The target is a eukaryotic protein containing a UBC core domain, the fold of ubiquitin-conjugating enzymes. Its binding site joins an exposed β-strand to a neighbouring helix, and the binder is a nanobody of 123 residues.

Target sequence: MRHWTGTIIGPPNTVHDGRIYTLKIYCDENYPNKPPQVRFETRVAMNGVSDTGVVDLQRFPLLASWNREDTMEKVLVVLRREMASPANRKLPQPQEGTIY

Starting nanobody: QVQLVESGGGLVQAGGSLRLSCAASESTLSRYVIGWFRQAPGPEREFVATILRDGDTKYYRNSVKGRFTISRDNAKNTVYLQMNNMKPEDTAVYYCAAASSDVVGLVLLYEYWGQGTQVTVSS

Structure prediction before any mutation:
Amino acid sequence: MRHWTGTIIGPPNTVHDGRIYTLKIYCDENYPNKPPQVRFETRVAMNGVSDTGVVDLQRFPLLASWNREDTMEKVLVVLRREMASPANRKLPQPQEGTIY
Amino acid sequence: QVQLVESGGGLVQAGGSLRLSCAASESTLSRYVIGWFRQAPGPEREFVATILRDGDTKYYRNSVKGRFTISRDNAKNTVYLQMNNMKPEDTAVYYCAAASSDVVGLVLLYEYWGQGTQVTVSS
């Protein structure tokens, strides 16, 4: 049973630009056969992230069909890419640096 | 595998300065992205600063920009956090952490952590 701390730097030309997001990633013995559990600690408003910061990997096409070759790094990359998507790019955000 | 040791913590008056050091005894730190985190009384460690392997690319929490500087001295195998114009809100245990993942530094996973060093800023 292991957990990890990750960070994402918000992509440029979005409402996330320059913001630093801290996340917890939780891996049990089924990882990498099953996806990790992922939670934002830094508040963010984006599709696929609940009002408690929990990431629903099923809401992200590249992560929904999880393969054992997928990694925690890929999860962070996909989340960052989605911050820049049309649905999220200009989405009103919580106050910068607040946490759940 | 790397073991990290922080030093340089202590008590400082508001407006003062401290320099924290992060060293490894068994590994070359230049192979890692190094970050500083801090934990005040409360549930979560917060990000403070990171320096990429190139030694030049740096990211800072907004509340410390202009006051804190992260740097890397490869000859001494040490990463520093210079903390100037300190405020009571900077009071925390400061941890250095190492990330071995090789994404372009825009997403990082911190795998190795030091034991922490207490920094207290009095008014």

Every structure and binding effect described here is computed, and none has been measured. Residues are numbered sequentially along each chain, without an antibody numbering scheme.

In the starting model, the binder's CDR3 loop runs alongside the strand, with L106, L108 and Y110 making backbone hydrogen bonds to target I9, T7 and T5, respectively. Binder V107 and L109 face the helix, between target M72 and R80, while CDR2 and the framework add contacts nearby. Each mutant is made from and compared with the reference, meaning the best design so far.

The L106E mutant, modelled in complex with the target, appears to be a stronger binder. Glutamate keeps the backbone bond to target I9 and, like leucine, lies against I9 and R80. A negative charge near that arginine plausibly helps, although no salt bridge is seen. Contacts also shift elsewhere, with binder L109 gaining target W4 and losing L76, and binder E111 leaving W4. This mutant becomes the reference.

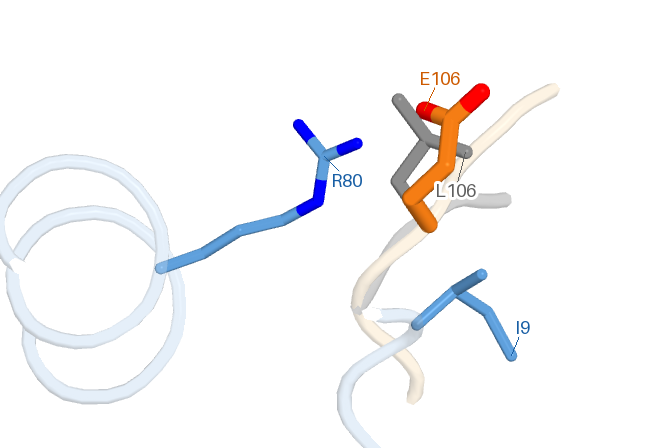
L106E is shown with the old side chain in gray, the new one in orange, and target I9 and R80 in blue. Dashes in these pictures mark polar contacts in a single prediction; the description keeps to bonds found in a majority of the models.

Given S101N and Y110R together, the binder will likely bind far worse. In the reference, S101 hydrogen-bonds to target E73, and Y110 pairs with the backbone of target T5 while resting on T7. The mutant cannot be placed reliably on the target, so its contacts are unknown and neither replacement can be blamed alone. Both are dropped.

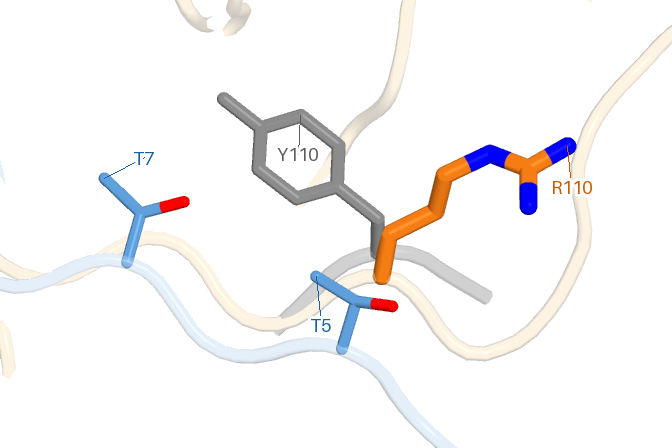
Y110R is shown beside target T5 and T7.

Predicted binding after E111Y is stronger. The glutamate has no steady partner in the reference, whereas tyrosine packs against target W4 and hydrogen-bonds to target E73. Its ring seems to suit the tryptophan, and its hydroxyl can donate a bond to a carboxylate that glutamate would tend to repel. Y111 joins E106 in the reference.

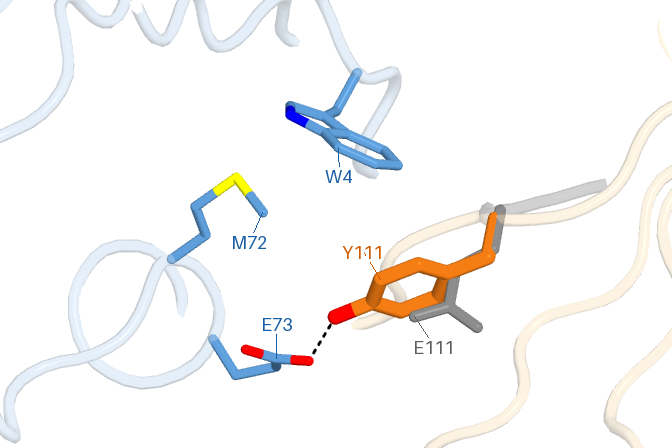
E111Y is shown with target W4, M72 and E73.

Against the reference, the mutant carrying R31K and Y110F is predicted to be the weaker binder. Position 31, in CDR1, makes no lasting target contact as arginine or lysine. Phenylalanine keeps the backbone bond to target T5 but loses the packing on T7, where binder F47 also takes over from F37. Suspicion falls on position 110, though the pair cannot establish this, and neither replacement is kept.

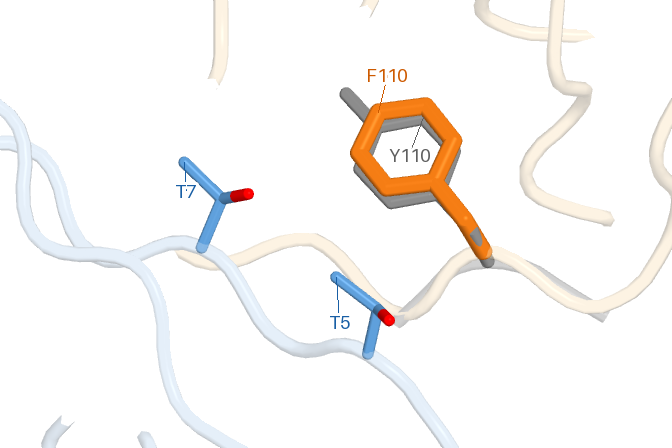
Y110F, from the double mutant, is shown with target T5 and T7.

Y110F alone is expected to weaken the complex. Again the backbone bond to target T5 survives, while both residue 110 and binder F37 lose touch with target T7. Removing just the hydroxyl is thus enough to do harm, perhaps because it helps seat the ring against the threonines of the strand. Tyrosine stays.

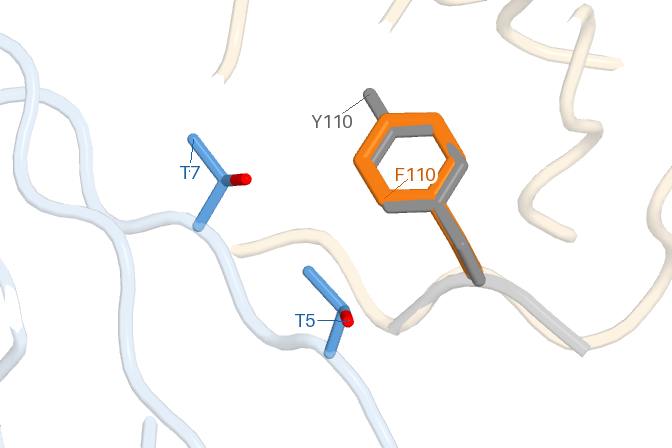
The single replacement Y110F is shown with target T5 and T7.

Modelled with the target, the mutant combining E106L and Y111D seems a far weaker binder. Leucine retains the contacts with target I9 and R80 but removes the charge. Aspartate only grazes target W4 and loses the hydrogen bond to target E73, which binder S101 now engages. Both earlier gains are undone, and an acid near E73 may add repulsion, but the share of each replacement is unknown. The reference stands.

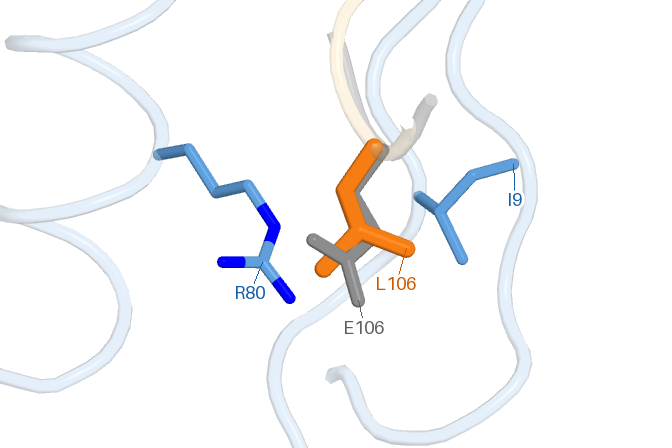
E106L, from the double mutant, is shown with target I9 and R80.

With L108I, the binder is predicted to bind about as well as before. Either residue makes the backbone hydrogen bond to target T7, and an interaction carried by the main chain is plausibly indifferent to an exchange between such similar side chains. The reference keeps leucine.

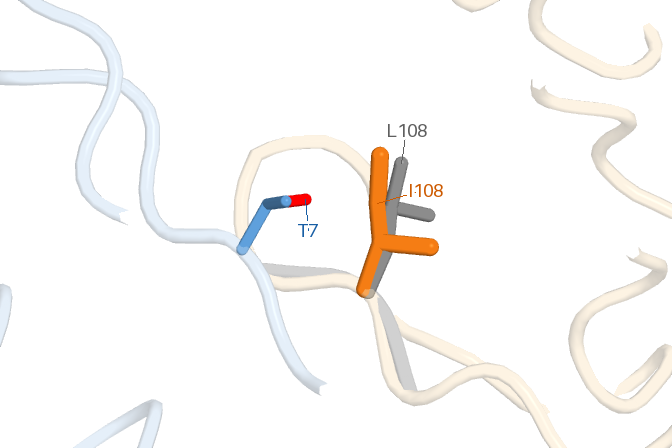
L108I is shown next to target T7.

Computed binding after V107A is far weaker. Valine sits against L76, V77 and R80 of the target helix, and with alanine no dependable bound arrangement emerges. The loss of two methyl groups probably leaves a hollow between strand and helix unfilled, suggesting that this side chain anchors the loop. Valine is retained.

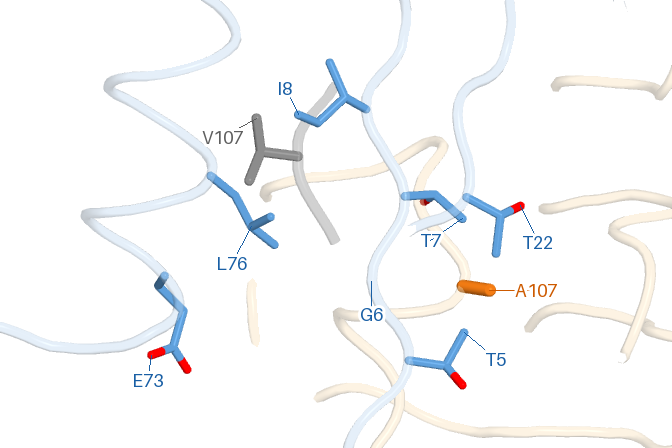
V107A is laid onto the earlier design's pose, among target T5, G6, T7, I8, T22, E73 and L76.

Compared with the reference, the Y59M mutant is modelled as the weaker binder. This CDR2 position touches target I9 with either side chain, but binder E106 loses its own packing on I9. A flexible methionine may cover the isoleucine less well than a flat ring does, and it is not adopted.

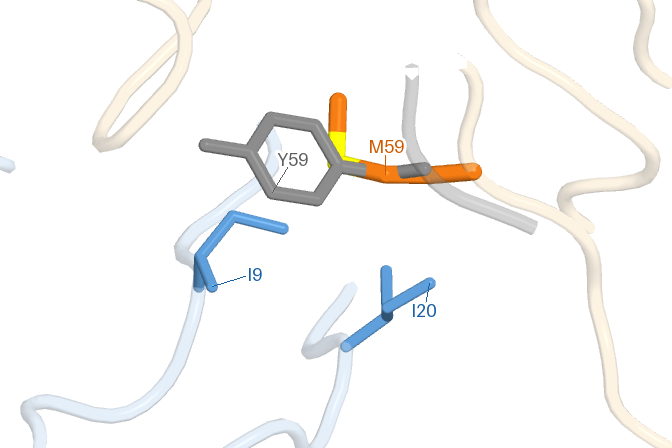
Y59M is shown with target I9 and I20.

Y59H is expected to leave the strength of the complex about unchanged. Histidine maintains the contact with target I9, while binder E106 trades its packing on I9 for a salt bridge to target R80. A smaller polar aromatic ring seems able to stand in for tyrosine, though without a clear gain the reference keeps Y59.

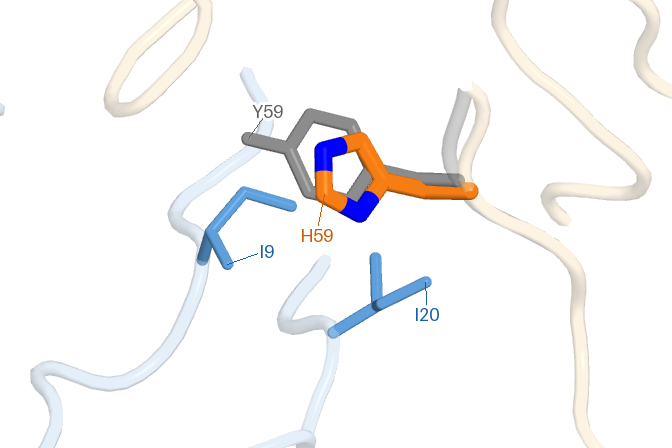
Y59H is shown with target I9 and I20.

The V107M mutant looks a weaker binder in the modelled complex. Methionine reaches the same target residues as valine, L76, V77 and R80, so the contacts alone do not explain the loss. Taken with alanine, it suggests a space fitted to a compact, branched side chain, where extra length is also a liability. V107 remains.

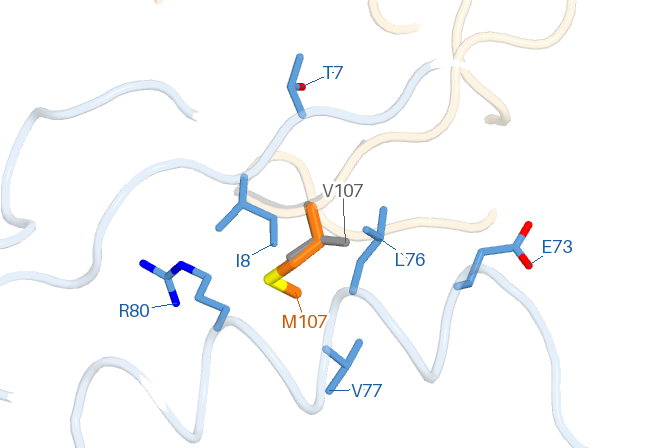
V107M is shown among target T7, I8, E73, L76, V77 and R80.

If the binder is given G105I, it is predicted to bind worse. Glycine and isoleucine both merely brush target I9, and binder V104 even gains a contact with target V77. The cause is not evident at the interface; glycine may permit a backbone turn that a β-branched residue resists. The replacement is set aside.

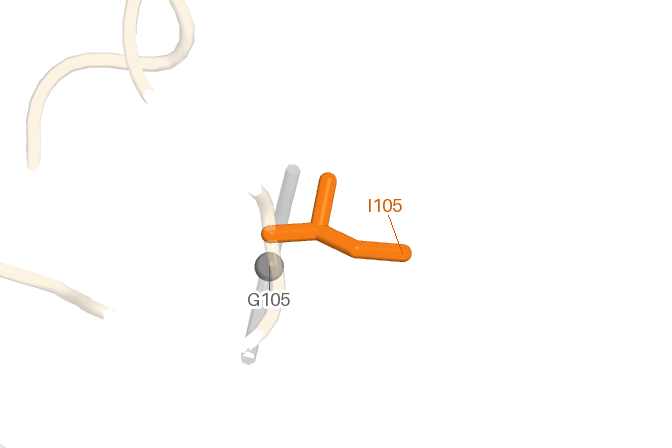
G105I is shown with no target residue close enough to be drawn.

Modelled binding after Y110M is far weaker. The backbone bond to target T5 persists, but residue 110 and binder F37 both part from target T7, which binder L108 now touches. Binder N62 also loses its hydrogen bond to target E96. Since methionine costs more than phenylalanine, the ring appears to matter as well as the hydroxyl. Y110 is kept.

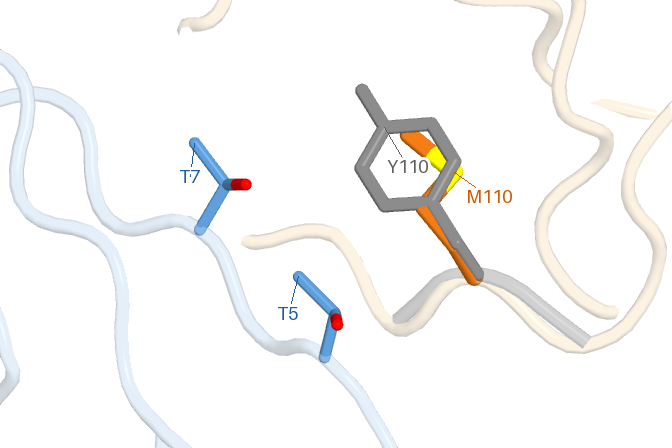
Y110M is shown beside target T5 and T7.

Relative to the reference, the L109K mutant is predicted to be much the weaker binder. Leucine lies against M72 and E73 of the target helix, whereas the lysine mutant has no trustworthy placement. Although E73 might seem a partner for lysine, the position is probably too enclosed to accept a charge in place of hydrophobic packing. Leucine stays.

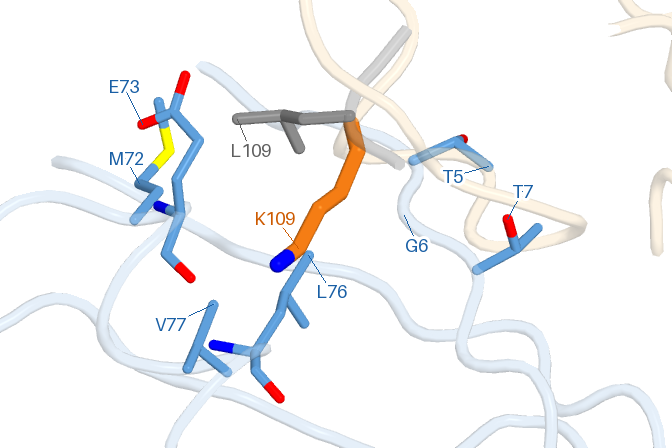
L109K is laid onto the earlier design's pose, among target T5, G6, T7, M72, E73, L76 and V77.

The reversion E106L, made alone, is expected to weaken the complex. Leucine holds the backbone bond to target I9 and still meets R80, but its packing on I9 is lost, as is that of binder F37 on target T7. The exchange favors glutamate in both directions, which supports a benefit from negative charge near R80. The reference retains E106.

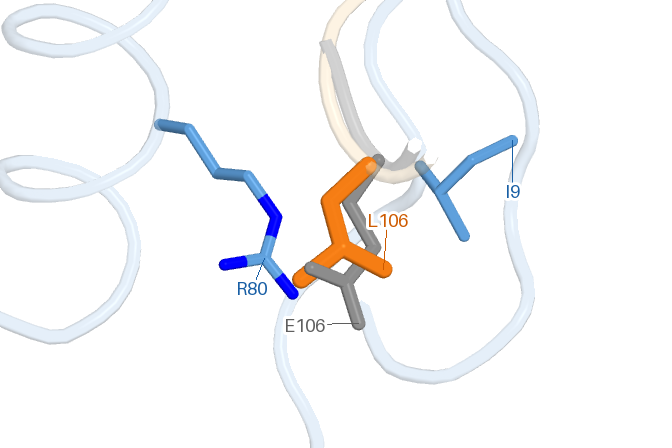
The single replacement E106L is shown with target I9 and R80.

In its modelled complex, the Y59L mutant appears to bind more weakly. Leucine still touches target I9, and binder E106 exchanges its I9 packing for a salt bridge with target R80. The same shift accompanies histidine at no apparent cost, so the missing aromatic ring, a lack shared with methionine, is the likelier cause. The reference is unchanged.

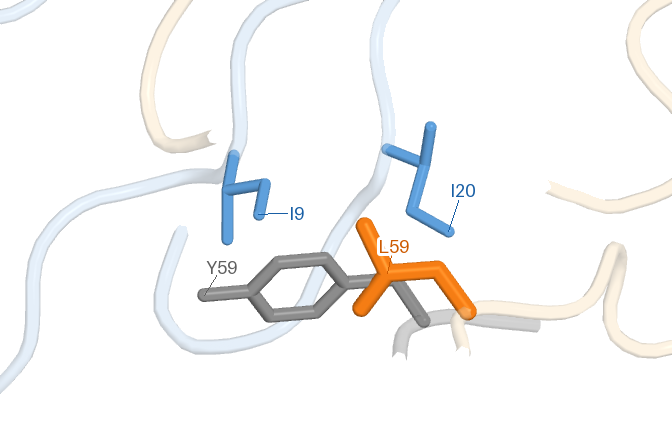
Y59L is shown with target I9 and I20.

Given Y110Q, the binder is expected to bind far worse. Glutamine touches target T5 but loses both the backbone bond to it and the packing on T7. Binder F37, E106 and W113 also lose their packing on target T7, I9 and T5, respectively. Polarity alone seems no substitute for tyrosine, which may hold a whole stretch of the interface in place, and the mutant is discarded.

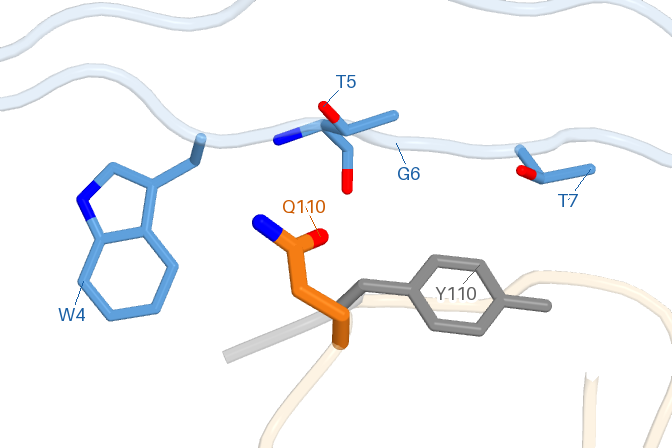
Y110Q is shown with target W4, T5, G6 and T7.

Predicted binding after T57K and L108I together is stronger. Position 57, in CDR2, has no steady target contact before or after, and I108 preserves the backbone bond to target T7. Nearby, binder Y59 gains target I20, and binder F47 replaces F37 against T7. Because L108I alone makes little difference, the gain presumably requires K57, by itself or with I108, though no direct contact explains how. Both replacements are carried forward.

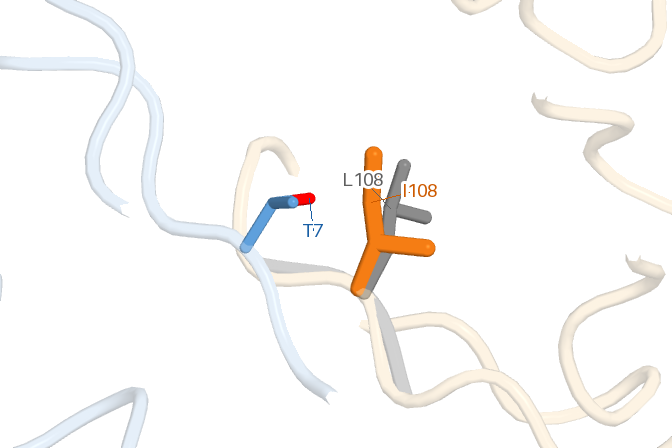
L108I, from the double mutant, is shown next to target T7.

This mutant is the best design overall. It carries T57K, L106E, L108I and E111Y, has a confidently modelled interface, and is predicted to bind far better than the starting nanobody.

Final sequence: QVQLVESGGGLVQAGGSLRLSCAASESTLSRYVIGWFRQAPGPEREFVATILRDGDKKYYRNSVKGRFTISRDNAKNTVYLQMNNMKPEDTAVYYCAAASSDVVGEVILYYYWGQGTQVTVSS

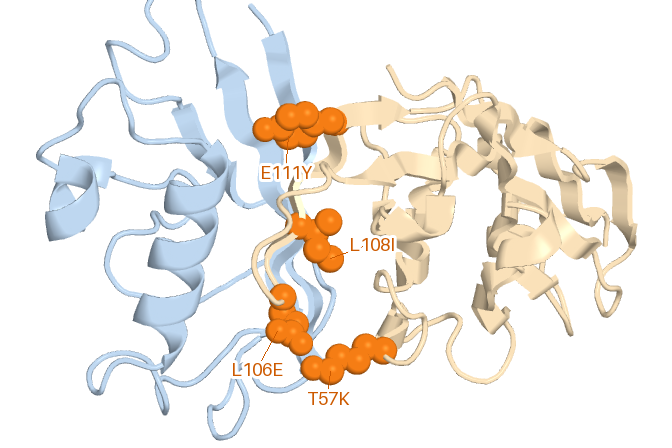
The whole final complex is shown with the target in pale blue, the binder in pale orange, and the side chains that differ from the start as orange spheres.

The predictions favor a binder whose CDR3 pairs with target I9, T7 and T5 through the backbone of positions 106, 108 and 110, while presenting nonpolar side chains to the helix. Binder position 107 does best with a compact valine against target L76, V77 and R80, and 109 with leucine against target M72, E73 and L76. Position 108 accepts leucine or isoleucine. Around this core, the models prefer glutamate at 106 near target R80, tyrosine at 110 over target T5 and T7, and tyrosine at 111 to engage target W4 and E73. In CDR2 they favor tyrosine or histidine at 59 against target I9 and, at least alongside I108, lysine at 57.

The same predictions argue against shrinking or lengthening binder V107, placing lysine at 109, crowding G105 with isoleucine, or putting an aliphatic chain at 59. At 110, even the loss of the hydroxyl is expected to weaken binding, and the loss of the ring to weaken it greatly.